# A nanobody interface with a UPF0033 domain

## The binding surface

The starting design is a nanobody (VHH) of 120 residues that sits against a largely helical face of its target, a UPF0033 domain-containing protein from Pseudomonadota. All structures and outcomes described here are computed predictions, and none has been measured.

Target sequence: MKEINLERLLCPMPVIKTQNALRGMQSGEQLKVICTDPGTMHDIPAWCKVNDYILVEAKQVEDKYQFVIEVK

Starting nanobody sequence: QWQLVESGGGLVQAGGSLRLSCTASGFTFSDYPMAWYRQTAGNEREWVAFILDNGFPNYAKSVKGRFTISRDNAKNTVYLQMNSLKPEDTAVYYCATIELLDGDDFEIHWGQGTPVTVSS

The predicted pose of the binder on its target:
């Protein structure tokens, strides 16, 4: 599973980099995203919904926010 | 040379509206996200809104519901429609784009800024 580290990045960078990383990924592939900006718990799920990506997991672990996103 | 030129700022009464424009040149506008930031004296620039190349918009909590970002790729222009303006919205507004570089690096390209004053 591909993973990107977006710790210490503030809005709008987490959404921009998530979109960039998902480009070129094939159906069924998954991307793990690690963030520290608490706004990402709203922004990334909203972006997934609008752009028709599957949000497999969204959770907070300590001071980090983790997402698993699947290309449909 | 990447250039961003803002316009549309000015003086407006609280409750009023302004529309800011930013025209881009020197890069393929339709391939890049666009953003608006603002800055008050003595403070760092604060993000206001962004719009991705595919049109997905997002907003800072302080402006959500009052401001609308949009883009016209045929005119290489991004807009910020600012409604229900408050004195707290007084700032210099900057247009920006983000260029992703090799590795994990990125560069923010800034315009010169357009001042907005909201009087009570």
């Amino acid at each position: 599973m591909k993973e990107i580290n977006l710790e210490r990045l503030l809005c709008p960078m987490p959404v921009i980099k998530t979109q960039n990383a998902l480009r070129g990924m094939q159906s069924g592939e998954q991307l793990k995203v690690i963030c520290t900006d608490p706004g990402t718990m709203h922004d990334i799920p909203a972006w997934c919904k609008v752009n028709d990506y599957i949000l497999v997991e969204a959770k907070q672990v300590e001071d980090k926010y983790q997402f698993v996103i699947e290309v449909k | 040379q990447w250039q961003l030129v803002e316009s549309g700022g000015g003086l407006v009464q609280a409750g009023g509206s302004l529309r800011l424009s930013c025209t881009a040149s020197g890069f393929t506008f339709s391939d890049y996200p666009m953003a608006w930031y603002r800055q008050t004296a003595g403070n760092e620039r604060e993000w206001v809104a962004f719009i991705l190349d595919n049109g997905f918009p997002n907003y800072a909590k302080s402006v959500k519901g009052r401001f609308t970002i949009s883009r016209d790729n045929a005119k290489n222009t991004v807009y910020l429609q600012m409604n229900s303006l408050k004195p707290e919205d007084t700032a210099v507004y900057y247009c920006a784009t983000i260029e992703l570089l090799d590795g994990d690096d990125f560069e923010i390209h800034w315009g010169q800024g357009t001042p907005v004053t909201v009087s009570s």

Residues are numbered sequentially along each chain, without an antibody numbering scheme. The binder's framework residue W47 and CDR2 residue F50 cover C11 and P12 in a target loop, with F50 also reaching V15. Further along CDR2, D53 engages target Q19 and R23, N54 and N58 form hydrogen bonds with target N51 and D43 respectively, and F56 lies against target A46, W47 and V50.

The binder's other loops cover a neighboring patch. P33 in CDR1 rests on target I16. In CDR3, I98 meets target M13 and I16, L100 meets I16 and N20, F106 leans on M13, and the backbone of D104 forms a hydrogen bond with K17. Each variant is made from, and compared with, the best design so far, called the template.

## CDR2 and the target helices

The first variant, F56L, puts leucine in place of the binder ring that lies against target A46, W47 and V50. Its predicted effect on binding is an impairment. Leucine keeps only the contact with target V50, which suggests that a smaller aliphatic side chain cannot span the surface covered by the flat ring.

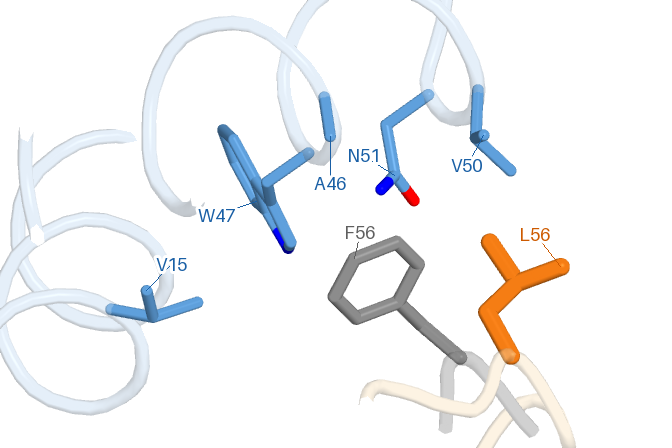
Binder replacement F56L, with the old side chain in gray, the new one in orange, and target V15, A46, W47, V50 and N51 in blue. These views use one predicted model apiece and draw its polar contacts as dashes; the discussion ignores those that don't recur across predictions.

F56I exchanges the same ring, on the same patch, for isoleucine. Against the template, this variant loses on predicted affinity. The model cannot place it with confidence, so there are no contacts to explain the loss, although it agrees with the idea that hydrophobicity alone is insufficient here.

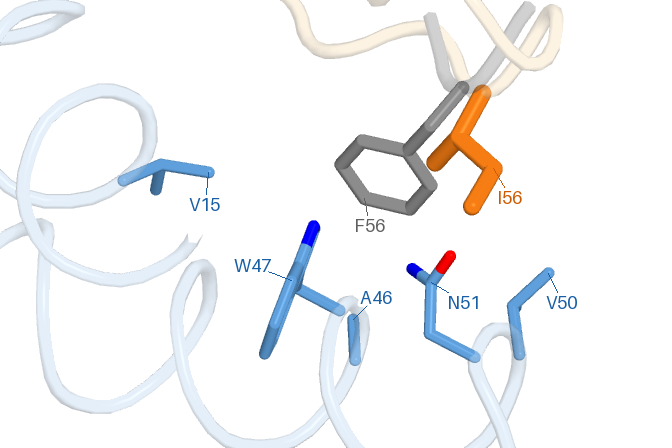
Binder replacement F56I beside target V15, A46, W47, V50 and N51.

D53S/N58H alters two polar binder residues. D53 has a hydrogen bond to target Q19 and a salt bridge with R23, while N58 bonds to target D43. The computed verdict is a large loss, and no reliable pose emerges. Serine lacks the charge to pair with arginine, and histidine may fit poorly beside D43, but their effects cannot be separated.

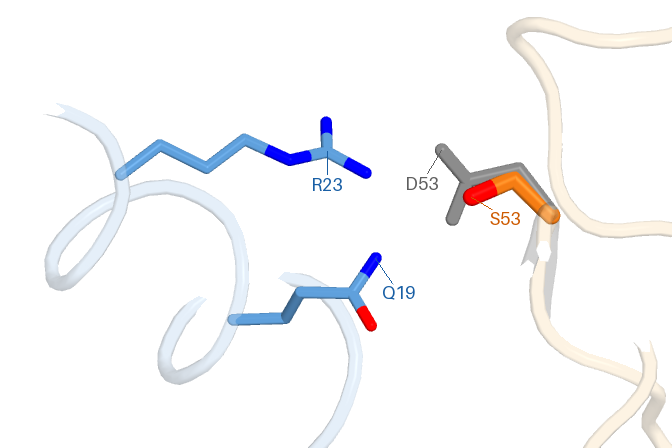
Binder replacement D53S, with the variant laid onto the template's pose, near target Q19 and R23.

N54E places a longer, acidic side chain where the binder's asparagine bonds to target N51. If this replacement is made, the binder is expected to bind better. E54 forms a hydrogen bond with target Q19, binder L52 gains contact with target Q19 and W47, and binder F56 reaches target V15. Glutamate's reach may let CDR2 settle more closely, and its charge may suit the nearby target R23. This variant becomes the template.

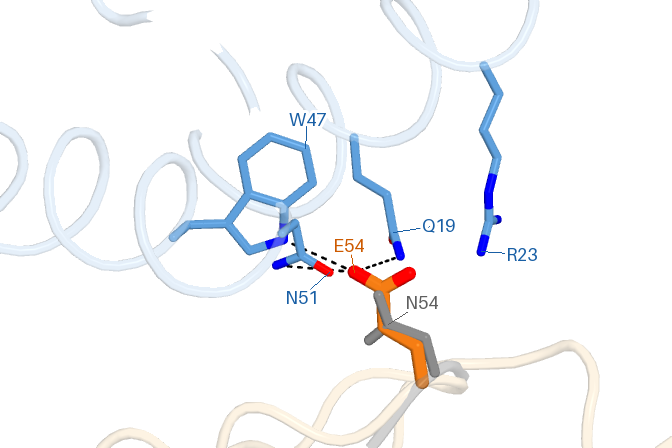
Binder replacement N54E among target Q19, R23, W47 and N51.

## The target loop and the polar contacts

F50Y/F106L adds a hydroxyl to the binder ring covering target C11, P12 and V15, and substitutes leucine for the ring that, in this template, touches target M13 and K17. Modeling suggests that the binder loses a great deal of affinity. Y50 keeps P12 and V15 but gives up C11, while L106 keeps both partners. Binder I108 gains target M13, but the contacts of binder L52 with Q19 and binder F56 with V15 disappear. The hydroxyl may crowd a nonpolar site and displace CDR2, although a cost from F106L cannot be excluded.

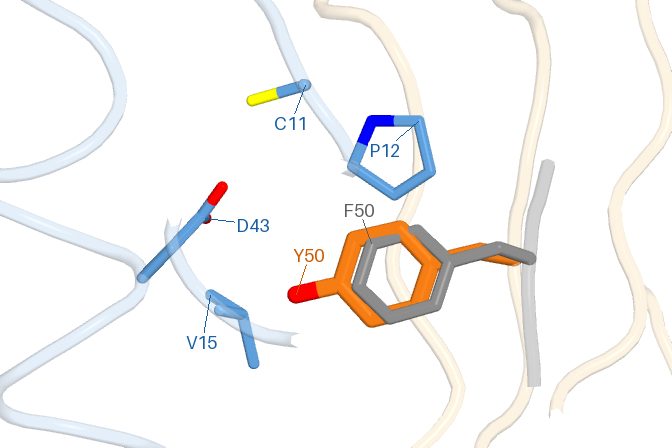
Binder replacement F50Y near target C11, P12, V15 and D43.

D53I puts a hydrocarbon side chain in place of the binder aspartate that engages target Q19 and R23. The binder with D53I is predicted to underperform the template by a wide margin. Its pose is uncertain, but this single replacement shows that the prediction depends strongly on position 53, presumably because isoleucine can supply neither the hydrogen bond nor the salt bridge.

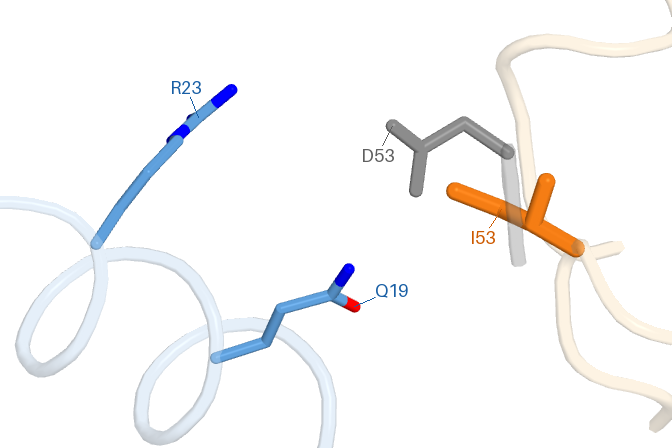
Binder replacement D53I beside target Q19 and R23.

D105G removes the side chain of a CDR3 residue that only grazes target K17. For predicted binding, it is a probable wash. Glycine remains just as marginally in touch with K17, so the aspartate seems to contribute little despite its complementary charge. The template keeps D105.

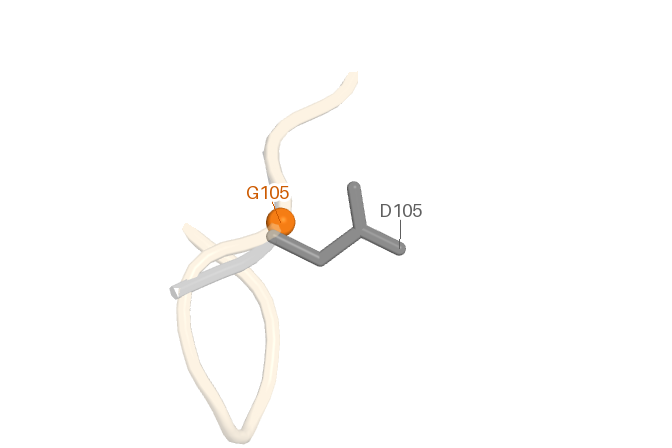
Binder replacement D105G, with no target residue near enough to be drawn.

N58P introduces proline where the binder forms a hydrogen bond with target D43. Against the template, the variant loses heavily on computed affinity. The model offers no dependable arrangement of this complex. On chemical grounds, proline cannot donate a hydrogen bond, and its ring may also distort the strand leading out of CDR2.

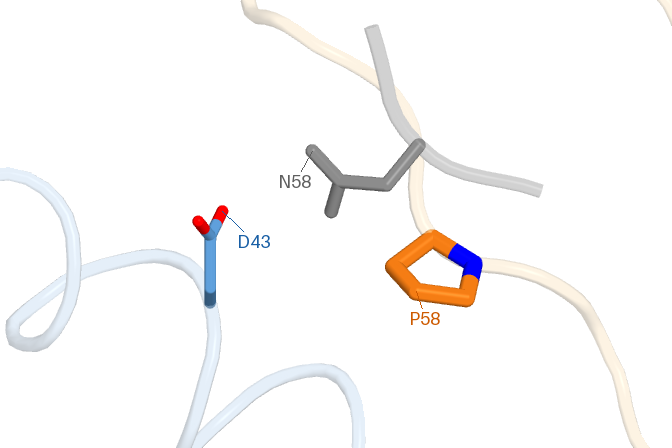
Binder replacement N58P beside target D43.

## The nonpolar patches under CDR2 and their polar rim

F56Y adds a hydroxyl to the binder ring that now contacts target V15, A46, W47 and V50. The verdict on predicted affinity is a loss. Tyrosine holds target W47 and V50 but leaves V15 and A46, perhaps because the ring shifts to accommodate its polar tip. Taken with leucine and isoleucine, this points to a preference for an unsubstituted aromatic ring.

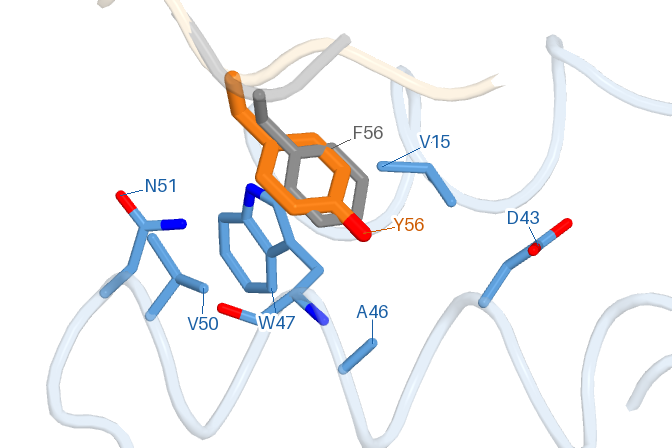
Binder replacement F56Y among target V15, D43, A46, W47, V50 and N51.

F50K substitutes lysine for the binder phenylalanine over target C11, P12 and V15. If it is made, the binder is expected to bind far worse. No trustworthy pose is available to show why, but burying a charge against these nonpolar residues would probably be costly.

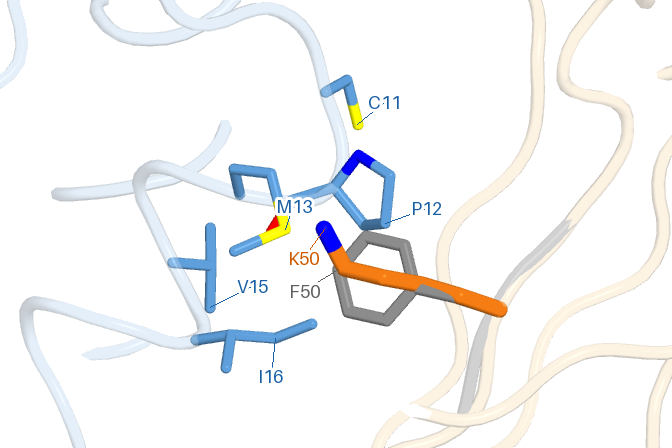
Binder replacement F50K, with the variant laid onto the template's pose, near target C11, P12, M13, V15 and I16.

E54Q/D105Q neutralizes two binder acids, one bonded to target Q19 and the other at the edge of contact with target K17. Modeling suggests that the binder loses affinity. Neither glutamine maintains a contact with the target. Because D105 can be changed to glycine with little effect, E54Q is the likelier cause, which would mean that charge matters at position 54 as well as length. The paired variant does not establish this.

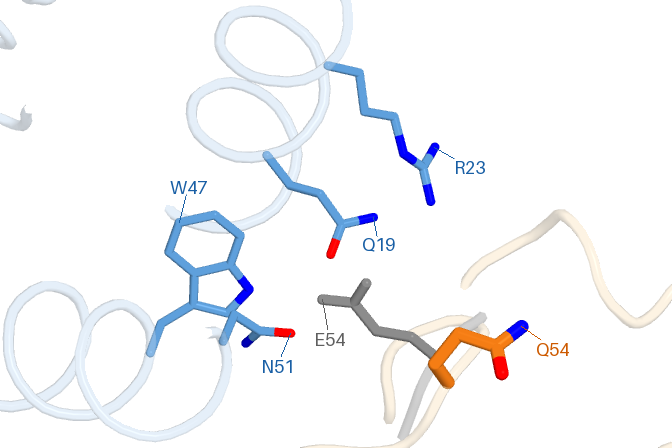
Binder replacement E54Q among target Q19, R23, W47 and N51.

F50V substitutes valine for the binder ring over target C11, P12 and V15. The binder with F50V is predicted to outbind the template by a wide margin. Valine itself touches only P12. Binder E54 and N58 now press against target N51 and D43 respectively, while binder L52 leaves target Q19 and W47, and binder F56 leaves V15. The contacts alone do not account for so large a gain. One reading is that a compact nonpolar residue lets the polar part of CDR2 seat more closely, which bulky tyrosine and charged lysine would not allow. The template now carries F50V/N54E.

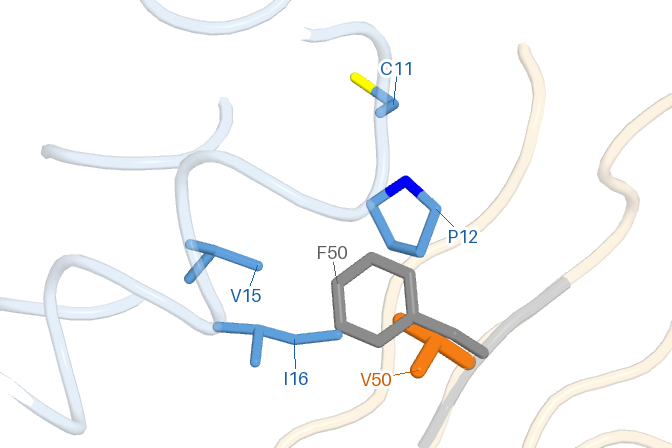
Binder replacement F50V near target C11, P12, V15 and I16.

## CDR3 at target M13 and K17, alongside CDR2

V50F/F106Y restores phenylalanine where the binder's valine touches target P12, and adds a hydroxyl to the CDR3 ring on target M13. The predicted effect on binding is a severe impairment. Binder F50 touches P12 and V15, the earlier contacts of L52 and F56 return, and E54 and N58 lose their close packing against target N51 and D43. Y106 still rests on M13. Reversing F50V is probably enough to explain the loss, so little can be inferred about the tyrosine.

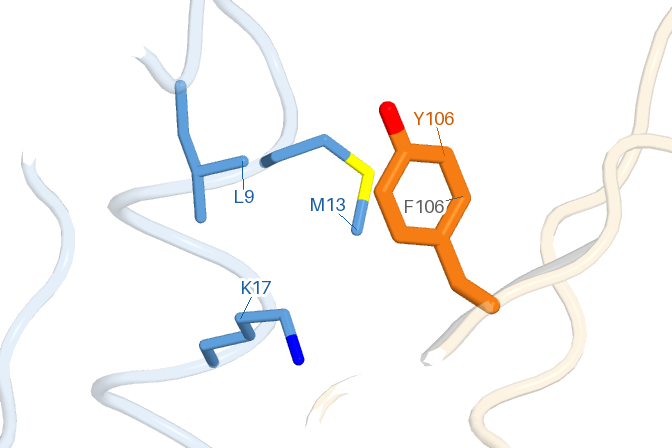
Binder replacement F106Y near target L9, M13 and K17.

D53L/F106V places aliphatic residues at the binder aspartate paired with target Q19 and R23 and at the ring on target M13. Against the template, this variant loses greatly on modeled affinity. L53 merely brushes Q19 and R23, whereas V106 keeps M13 and binder L100 gains target K17. In light of D53I, the missing salt bridge and hydrogen bond are the likely cause, though the share due to F106V is unknown.

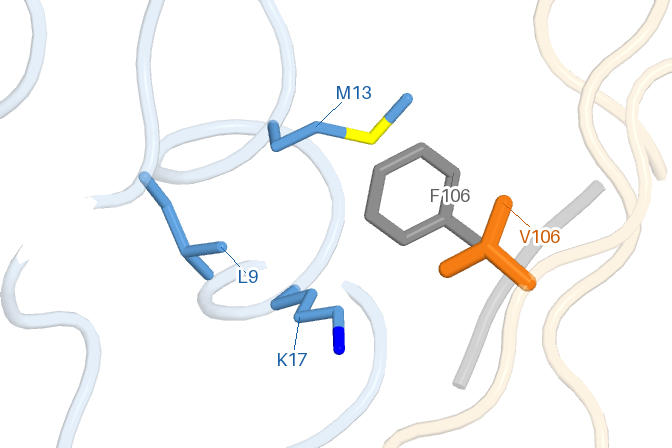
Binder replacement F106V near target L9, M13 and K17.

N58S/D104G shortens the binder residue that bonds to and lies against target D43, and removes the side chain of the residue whose backbone bonds to target K17. The computed verdict is a gain. Serine keeps the hydrogen bond to D43 without the additional packing, and glycine preserves the backbone bond to K17. A smaller donor may fit more easily, or glycine may relax CDR3, but the contacts do not explain the gain or assign it to either replacement. Both pass into the template.

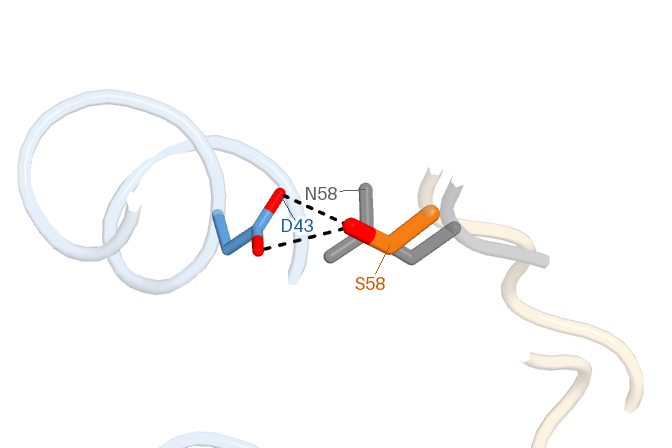
Binder replacement N58S beside target D43.

F106I exchanges the binder ring on target M13 for isoleucine. If this replacement is made, the binder is expected to bind about equally well. I106 touches target M13 and K17, while binder L100 gains K17 and binder I108 gains M13. These added contacts bring no clear advantage, and the site appears to accept nonpolar cover without needing a ring. The template keeps F106.

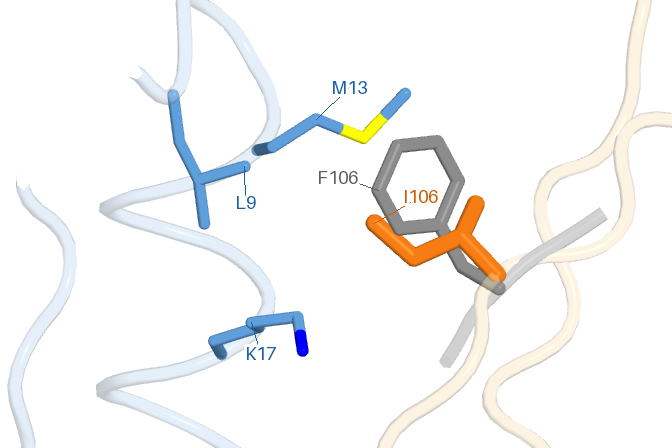
Binder replacement F106I near target L9, M13 and K17.

## The interface as a whole

The best design carries F50V/N54E/N58S/D104G. It is predicted to bind far better than the starting nanobody, and its interface is modeled with confidence.

Final nanobody sequence: QWQLVESGGGLVQAGGSLRLSCTASGFTFSDYPMAWYRQTAGNEREWVAVILDEGFPSYAKSVKGRFTISRDNAKNTVYLQMNSLKPEDTAVYYCATIELLDGGDFEIHWGQGTPVTVSS

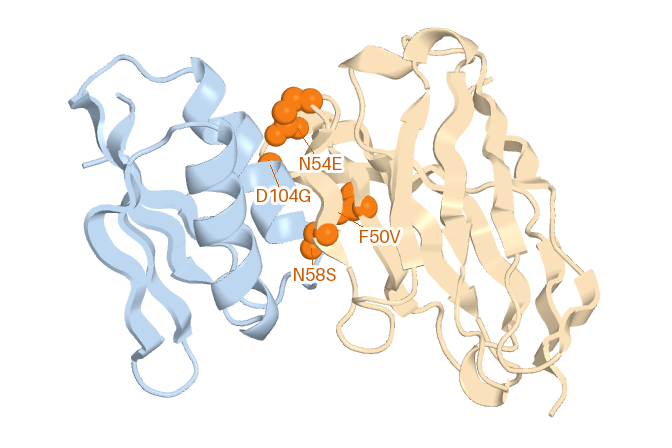
The whole final complex, with the target in pale blue, the binder in pale orange, and the side chains that differ from the start as orange spheres.

The predictions favor a binder whose CDR2 offers two acids to the target's helices. D53 pairs with target Q19 and R23, and E54, in the final model, forms hydrogen bonds with target Q19, W47 and N51. Beside them, phenylalanine is preferred at binder position 56, where it finally lies on target D43, A46 and W47, and a small hydrogen bond donor such as serine suits position 58, facing D43. Binder position 50 does best with compact, nonpolar valine over target P12, while binder W47 covers C11 and P12 and binder L52 meets V15.

On the neighboring patch, binder P33, I98 and L100 provide nonpolar cover around target M13 and I16, although no variant tests them. The CDR3 positions that are varied seem more tolerant: 104 bonds through its backbone, 105 can do without a side chain, and 106 accepts phenylalanine or isoleucine. The predictions argue against removing the acid at 53 and probably at 54, against aliphatic or hydroxyl-bearing substitutes for F56, against proline at 58, and against bulk or positive charge at 50.